# Nanobody mutations against a cyclophilin-like domain

The target was a cyclophilin-like domain-containing protein from Pseudomonadota.

Target sequence: MTHLIEISTNQSRHSVTAALRLDLPQDVIDTFLAATEQPLRMAVDHTMSTGDYFLSRGRPPRHPVQAGSQATPFGGVPVLLSRLKAGDVLYSGGNDMSFAYGPHITEPLVARGPVLARVPVEQLDAFWTFGRDVWEASYRKHELSIITVVRKGA

Starting nanobody, numbered sequentially along the chain: QVQLQESGGGLVQAGGSLRLSCAASEHTFSDYAVGWFRQAPGKEREFVAAINSSGSYTYYADSVKGRFTISRDNAKRTQYLQMSSLKPEDTAVYYCAAAEYLFDVSSSSFWDYWGQGTQVTVSS

Computed backbone of the complex, before any changes:
């Protein structure tokens, strides 16, 4: 029993799929599933200091959960962004998701929620290109990037 | 880098029981989920069972549900697969695998570290 999501952007031809984590509390999973009953669209905060990582933000879900923040890490244990693996997709239980699309994350902050999903190894080259296209949109093209997350039937 | 060592394999009669162990070389074992896969000659490797790092989530393939039990003892840095009511079709090399989290447990793409395997042979 596996839930898949598809992650795409207006800035890249590359979309990827990720498998949702099975070992999260049900309220976190249920909030995400509710937020993605329709395609979830989010604007990107790609900064120069983050490396292969960006944060996207959208509208809050109707019934958000606190899945973690820098001040109150998920599970009470802080996870530095530099410890994320390429392929990690994170979810705060609220209005943001973040994407570790490559191995070189330079931001010295704590993750804003748990790893929610992971892009499988065979798609990591595409995911890296996806993230670089978002970066180039921000810094070369000066264009808005919108991230779309859609649940896939399994 | 986590190194995994399986033990407990061997020859057993049909209907019998066997317990496999998976021990990790590193003290960070409690940070990892552990899974078991098996591969019979001429067949694809298949998922058997998984347990997350705290032991609060367990998953089983349909073919072993009710006969196999996965458990862990984080103080001993060891995970166990208790196999009961063994059948000749359970004959395979059993591999232990580890990952931080449970994603698609049946896909090897989500398991980062693998043991070398231990042979289980169930005779009729």
């Amino acid at each position: 029993m596996t839930h898949l999501i598809e992650i795409s952007t207006n800035q890249s031809r590359h979309s990827v799929t990720a498998a949702l984590r099975l070992d999260l509390p049900q309220d976190v999973i249920d909030t995400f599933l509710a937020a993605t009953e329709q395609p979830l669209r989010m604007a990107v905060d790609h900064t120069m200091s983050t490396g292969d990582y960006f944060l996207s933000r959208g509208r809050p879900p109707r019934h958000p959960v606190q899945a973690g923040s820098q001040a109150t890490p998920f599970g009470g244990v802080p996870v530095l962004l530099s410890r994320l693996k390429a392929g990690d997709v994170l979810y705060s239980g609220g209005n943001d998701m973040s994407f570790a699309y490559g191995p070189h994350i330079t931001e010295p902050l704590v993750a804003r929620g748990p790893v929610l999903a992971r892009v499988p190894v065979e798609q990591l080259d595409a995911f890296w290109t996806f993230g670089r296209d978002v970066w180039e949109a921000s810094y070369r093209k000066h264009e808005l990037s919108i991230i779309t997350v859609v649940r896939k039937g399994a | 880098q986590v190194q995994l060592q399986e033990s407990g394999g061997g020859l057993v009669q049909a209907g019998g029981s066997l317990r496999l162990s998976c021990a990790a070389s590193e003290h960070t074992f409690s940070d990892y989920a552990v899974g078991w896969f098996r591969q019979a000659p001429g067949k694809e490797r298949e998922f058997v069972a998984a347990i997350n790092s705290s032991g609060s989530y367990t998953y089983y393939a349909d073919s072993v549900k009710g006969r196999f039990t996965i458990s862990r003892d984080n103080a001993k840095r060891t995970q166990y697969l208790q196999m009961s009511s063994l059948k000749p079709e359970d004959t395979a090399v059993y591999y232990c695998a580890a990952a931080e989290y449970l994603f698609d447990v049946s896909s090897s793409s989500f398991w980062d570290y693998w043991g070398q395997g231990t042979q289980v042979t169930v005779s009729s």

All structures and binding effects described here were computed, and none was measured experimentally.

## Round 1: S54D and D112E

S54D with D112E was predicted to improve binding. In CDR3, D112 had formed a salt bridge with target K85, and the longer glutamate reached target R118 as well. Nanobody V105 gained contact with target L22, while D104 lost its hydrogen bond to target T2. Position 54, in CDR2, made no lasting contact either way. The added salt bridge was a plausible but unisolated cause, and both mutations entered the baseline.

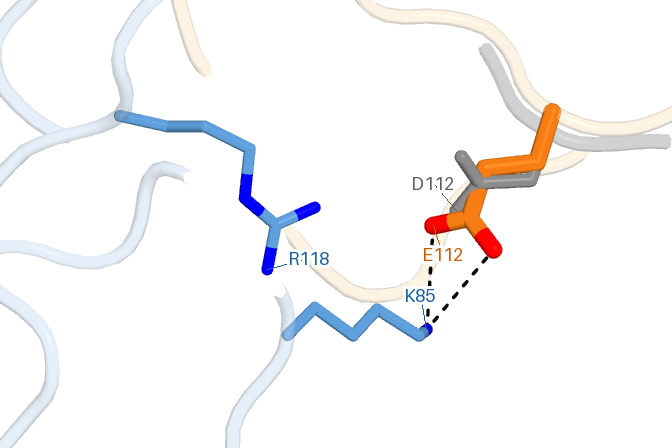
D112E beside target K85 and R118, with the old side chain in gray, the new one in orange and target residues in blue. These views use one predicted model apiece and draw its polar contacts as dashes; only those that persist from model to model count as bonds in the text.

## Round 2: F103P and F110V

F103P with F110V was strongly disfavored by the calculation. In the baseline CDR3, F103 lay against target A19, R21, V115, A117 and R118, and F110 against A19, R118 and P120. The variant could not be placed reliably on the target. Losing both rings probably left this patch of nonpolar residues and arginine stems poorly covered.

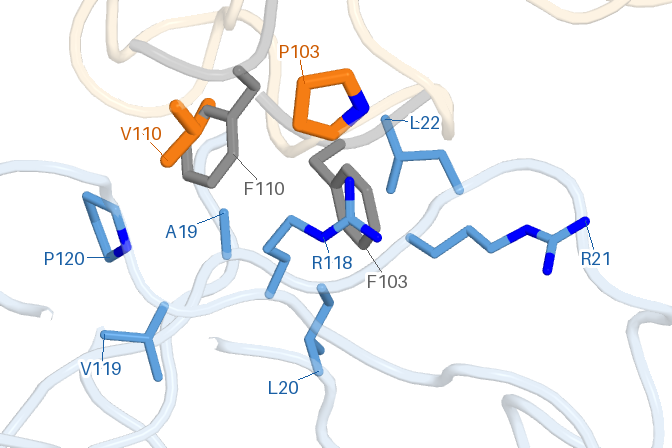
F103P and F110V near target A19, R21, R118 and P120.

## Round 3: L102S and E112Y

Predicted binding was greatly reduced by L102S with E112Y. The main chain of CDR3 residue L102 had hydrogen-bonded to target L22 and D23, and the leucine also rested against D23. No dependable complex emerged. Serine may have offered too little bulk to support that arrangement, while tyrosine lacked the charge with which E112 had engaged target K85 and R118.

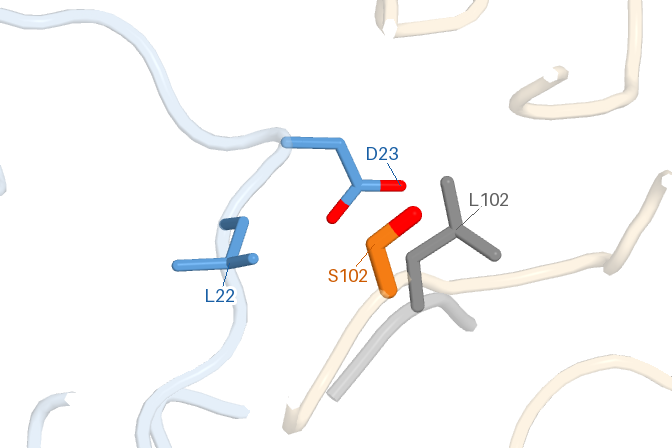
L102S beside target L22 and D23.

## Round 4: F103H and D104P

F103H with D104P was predicted to be very harmful. The binding geometry became uncertain, so new contacts could not be assigned. Histidine placed a smaller, more polar ring where F103 had covered target A19, V115 and A117. Proline, replacing an aspartate that touched target T2, may also have constrained the CDR3 backbone.

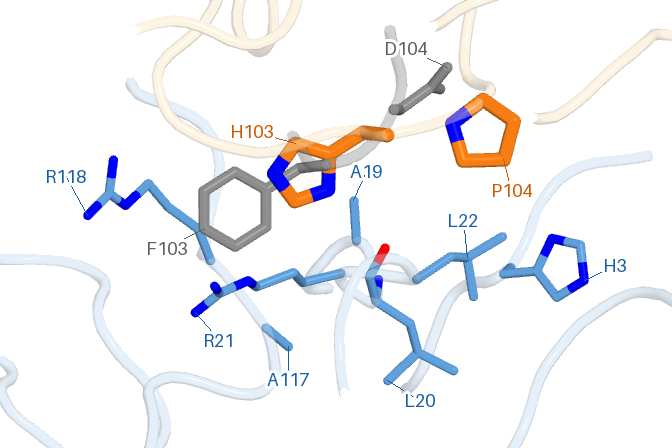
F103H and D104P near target H3, A19, R21 and R118.

## Round 5: D104T and S109M

The CDR3 pair D104T and S109M was predicted to impair binding severely. Residue 104 left target T2 for H3, L20 and L22, hydrogen-bonding to the backbones of H3 and L20. M109 touched target P120 but gave up the serine's hydrogen bond to E122. Nanobody F103 and V105 lost contact with target V115 and L22, respectively, suggesting that the new interactions had shifted the loop.

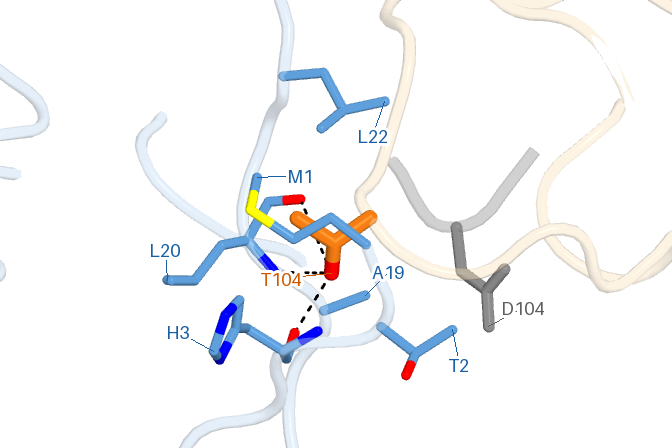
D104T near target T2, H3, L20 and L22.

## Round 6: Y57H and E112D

Y57H with the reversion E112D was predicted to diminish binding sharply. In CDR2, Y57 had rested against target D23 and hydrogen-bonded to the L24 backbone, whereas the shorter histidine made no persistent contact. D112 kept the salt bridge to target K85, but both it and nanobody E100 were left without one to R118. Nanobody L102 and V105 also lost close contact with target D23 and L22, respectively. Either mutation could have contributed.

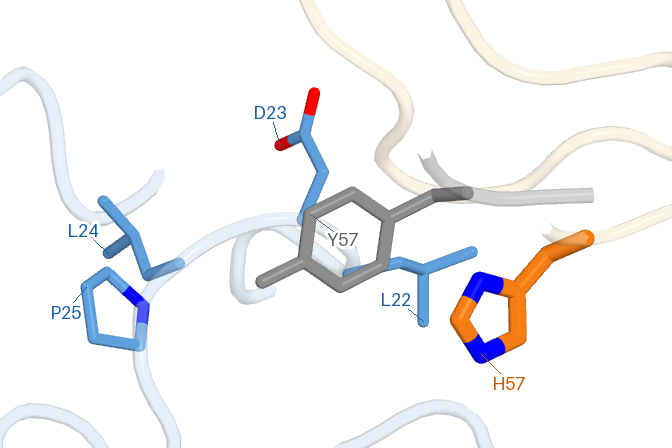
Y57H beside target L22, D23, L24 and P25.

## Round 7: F103V and D104Y

The calculation strongly disfavored F103V with D104Y. It gave no trustworthy placement of the nanobody. Valine was probably too short to span the target surface from A19 to R118 as phenylalanine had, and a bulky tyrosine may have fitted poorly where the aspartate had met target T2.

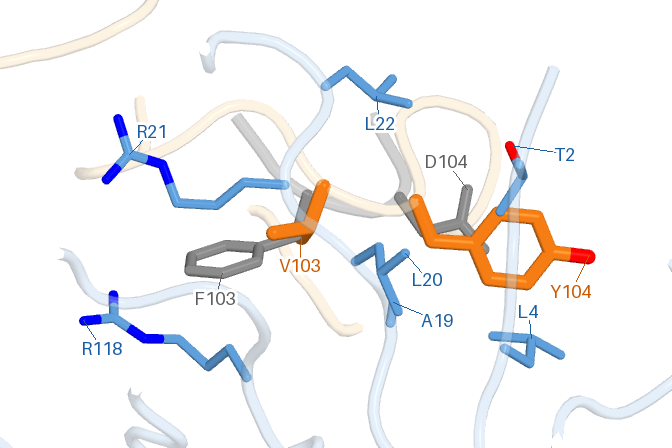
F103V and D104Y near target T2, A19, R21 and R118.

## Round 8: Y101L and F103L

Y101L with F103L greatly reduced predicted binding. In CDR3, L101 kept the tyrosine's contacts with target R21 and V115 and added R118, but L103 no longer reached V115 or A117. Nanobody N52 and D104 gained hydrogen bonds to target D23 and T2, respectively. Meanwhile, L102 lost its hydrogen bond to target D23, S109 lost its bond to E122, and F110 separated from R118. Hydrophobicity alone seemed insufficient, perhaps because flat rings covered this surface better.

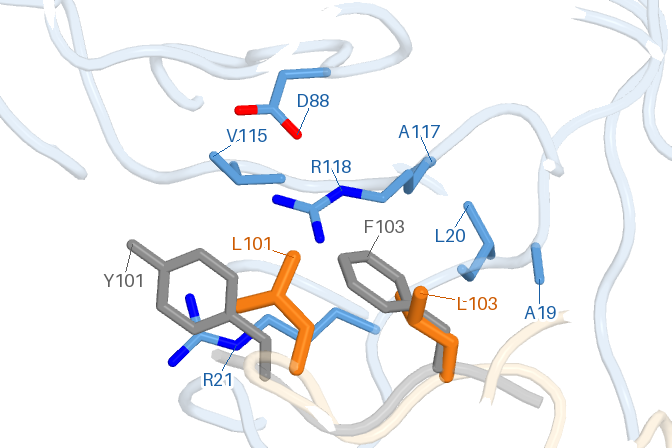
Y101L and F103L near target R21, V115, A117 and R118.

## Round 9: E100Q and L102N

E100Q with L102N was predicted to be highly harmful. No reliable complex was obtained. Glutamine removed the charge through which CDR3 residue E100 had paired with target K85 and R118, while asparagine put a polar group in place of the leucine beside target D23. Their separate effects could not be distinguished.

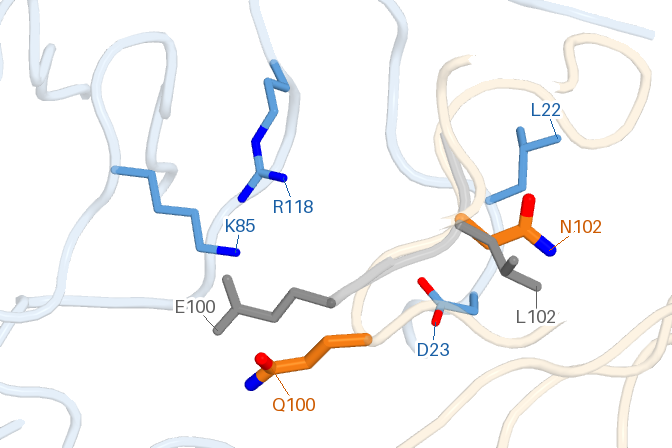
E100Q and L102N near target L22, D23, K85 and R118.

## Round 10: S56K and T58I

S56K with T58I was favored by the calculation. Neither CDR2 position made sustained contact with the target before or after, so the contacts did not explain the gain. An indirect effect on the neighboring Y57 and Y59, both bonded to the target backbone, was conceivable. Both mutations were carried into the baseline.

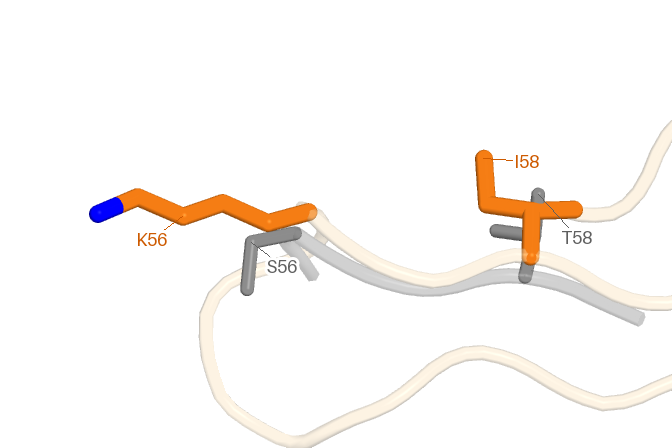
S56K and T58I, with no target residue near enough to be shown.

## Round 11: D104H and F110I

D104H with F110I was predicted to impair binding substantially. H104 exchanged target T2 for H3 and L22, with a hydrogen bond to H3, while I110 touched the same target residues as the phenylalanine. Nanobody F103 moved from target V115 and A117 toward L20, V105 switched from L22 to L4, and Y101 gained R118. As with D104T, new contacts at position 104 accompanied an apparent displacement of F103.

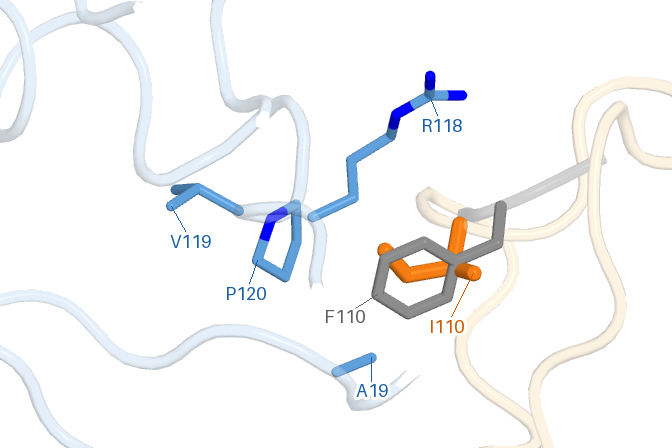
F110I beside target A19, R118, V119 and P120.

## Round 12: L102P and F103I

Predicted binding fell steeply with L102P and F103I. The variant had no well-defined position on the target. Proline lacks the backbone NH and may have disrupted the main-chain pairing of residue 102 with target L22, while isoleucine removed the broad aromatic face at 103.

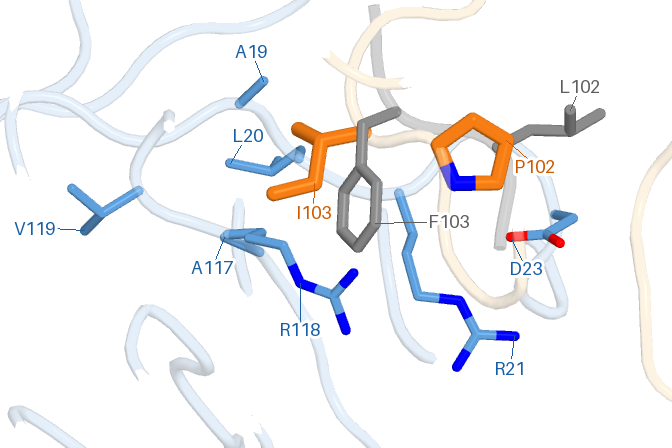
L102P and F103I, overlaid on the earlier design's pose, near target A19, R21, D23 and R118.

## Round 13: E100D and S107D

E100D with S107D was predicted to boost binding. The shorter D100 retained salt bridges to target K85 and R118. CDR3 position 107, previously without stable contact, now placed a negative charge near target E122, which would ordinarily be repulsive. Nanobody V105, S109 and E112 lost their interactions with target L22, E122 and R118, respectively. The contacts therefore did not account for the gain. Both mutations joined the baseline.

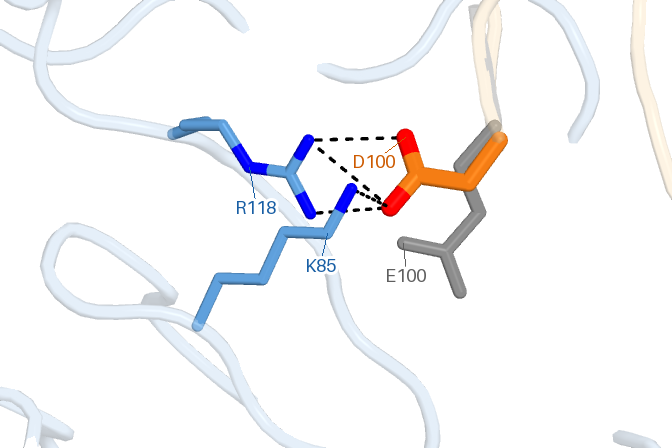
E100D beside target K85 and R118.

## Round 14: L102Y and F110R

L102Y with F110R was heavily disfavored by the calculation. The arrangement of the complex was unresolved. Tyrosine may have been too large for the leucine's site by target L22 and D23, and arginine brought positive charge to a position that had lain against target R118.

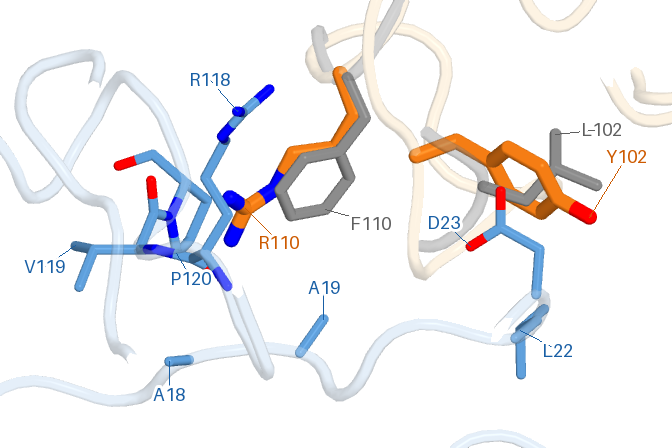
L102Y and F110R, overlaid on the earlier design's pose, near target L22, D23, R118 and P120.

## Round 15: Y57R and L102I

Y57R with L102I was predicted to diminish binding, though less than the other rejected pairs. I102 preserved the leucine's interactions with target L22 and D23 and added close contact with L22. R57 hydrogen-bonded to the backbones of target L22 and L24 but lost the tyrosine's snug fit against D23 and L24. That loss may have outweighed the extra bond, although neither mutation was tested alone.

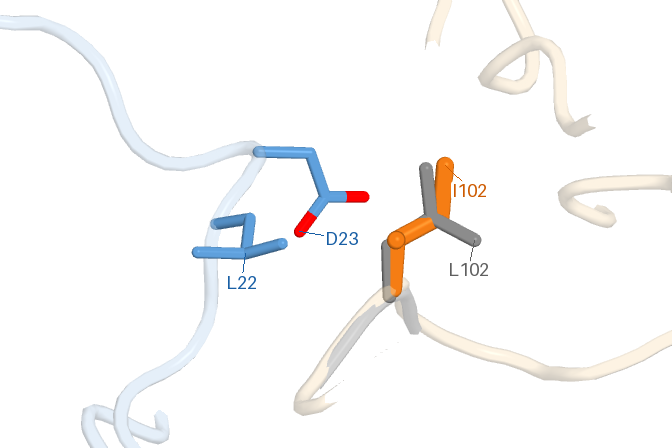
L102I beside target L22 and D23.

## Round 16: Y57V and F110L

Y57V with F110L was predicted to be severely harmful. V57 only grazed target L22 and D23 and could not reproduce the tyrosine's hydrogen bond to L24. L110 kept target R118 but lost A19 and P120. Nanobody N52 also parted from target D23, and Y59 lost its hydrogen bond to L22, suggesting that smaller side chains had loosened both CDR2 and CDR3.

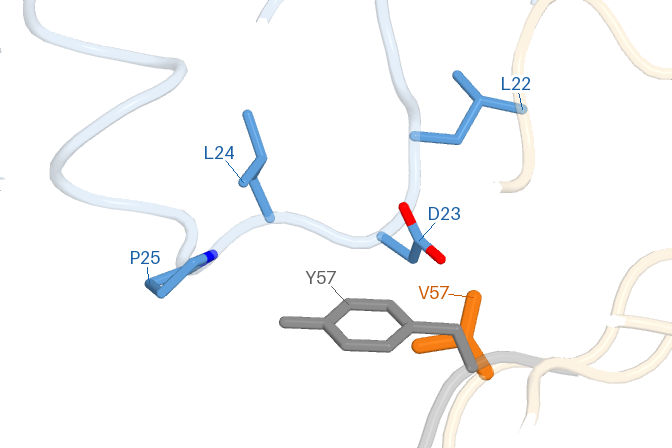
Y57V beside target L22, D23, L24 and P25.

## Final design

The best design was the baseline from round 13, carrying S54D, S56K, T58I, E100D, S107D and D112E. Its interface was modelled with confidence, and its predicted binding was greatly improved over the start.

Final sequence: QVQLQESGGGLVQAGGSLRLSCAASEHTFSDYAVGWFRQAPGKEREFVAAINSDGKYIYYADSVKGRFTISRDNAKRTQYLQMSSLKPEDTAVYYCAAADYLFDVSDSSFWEYWGQGTQVTVSS

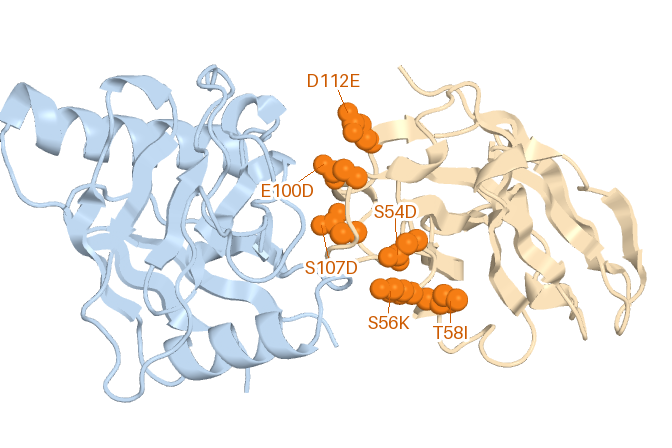
The final complex, with the target in pale blue, the nanobody in pale orange and side chains differing from the start as orange spheres.

## What the predictions favored

Because mutations came in pairs, preferences at single positions remained inferences. The predictions favored aromatic nanobody residues Y101, F103 and F110 over the target patch formed by A19, R21, V115, A117, R118 and P120. Along target L22 to L24, they favored Y57 and Y59 hydrogen-bonded to the backbone, together with a medium-sized aliphatic residue at 102, preferably leucine. Target K85 and R118 were best met by acidic side chains, D100 and E112, and target T2 by the original D104.

The calculations argued against replacing the aromatic rings, neutralizing the acids, or putting polar, aromatic or proline residues at 102. Extra contacts at 104 brought no predicted benefit when F103 was displaced. The favored pairs left the hydrophobic contact residues intact, changing only the length of acidic side chains or positions that had lacked stable target contact.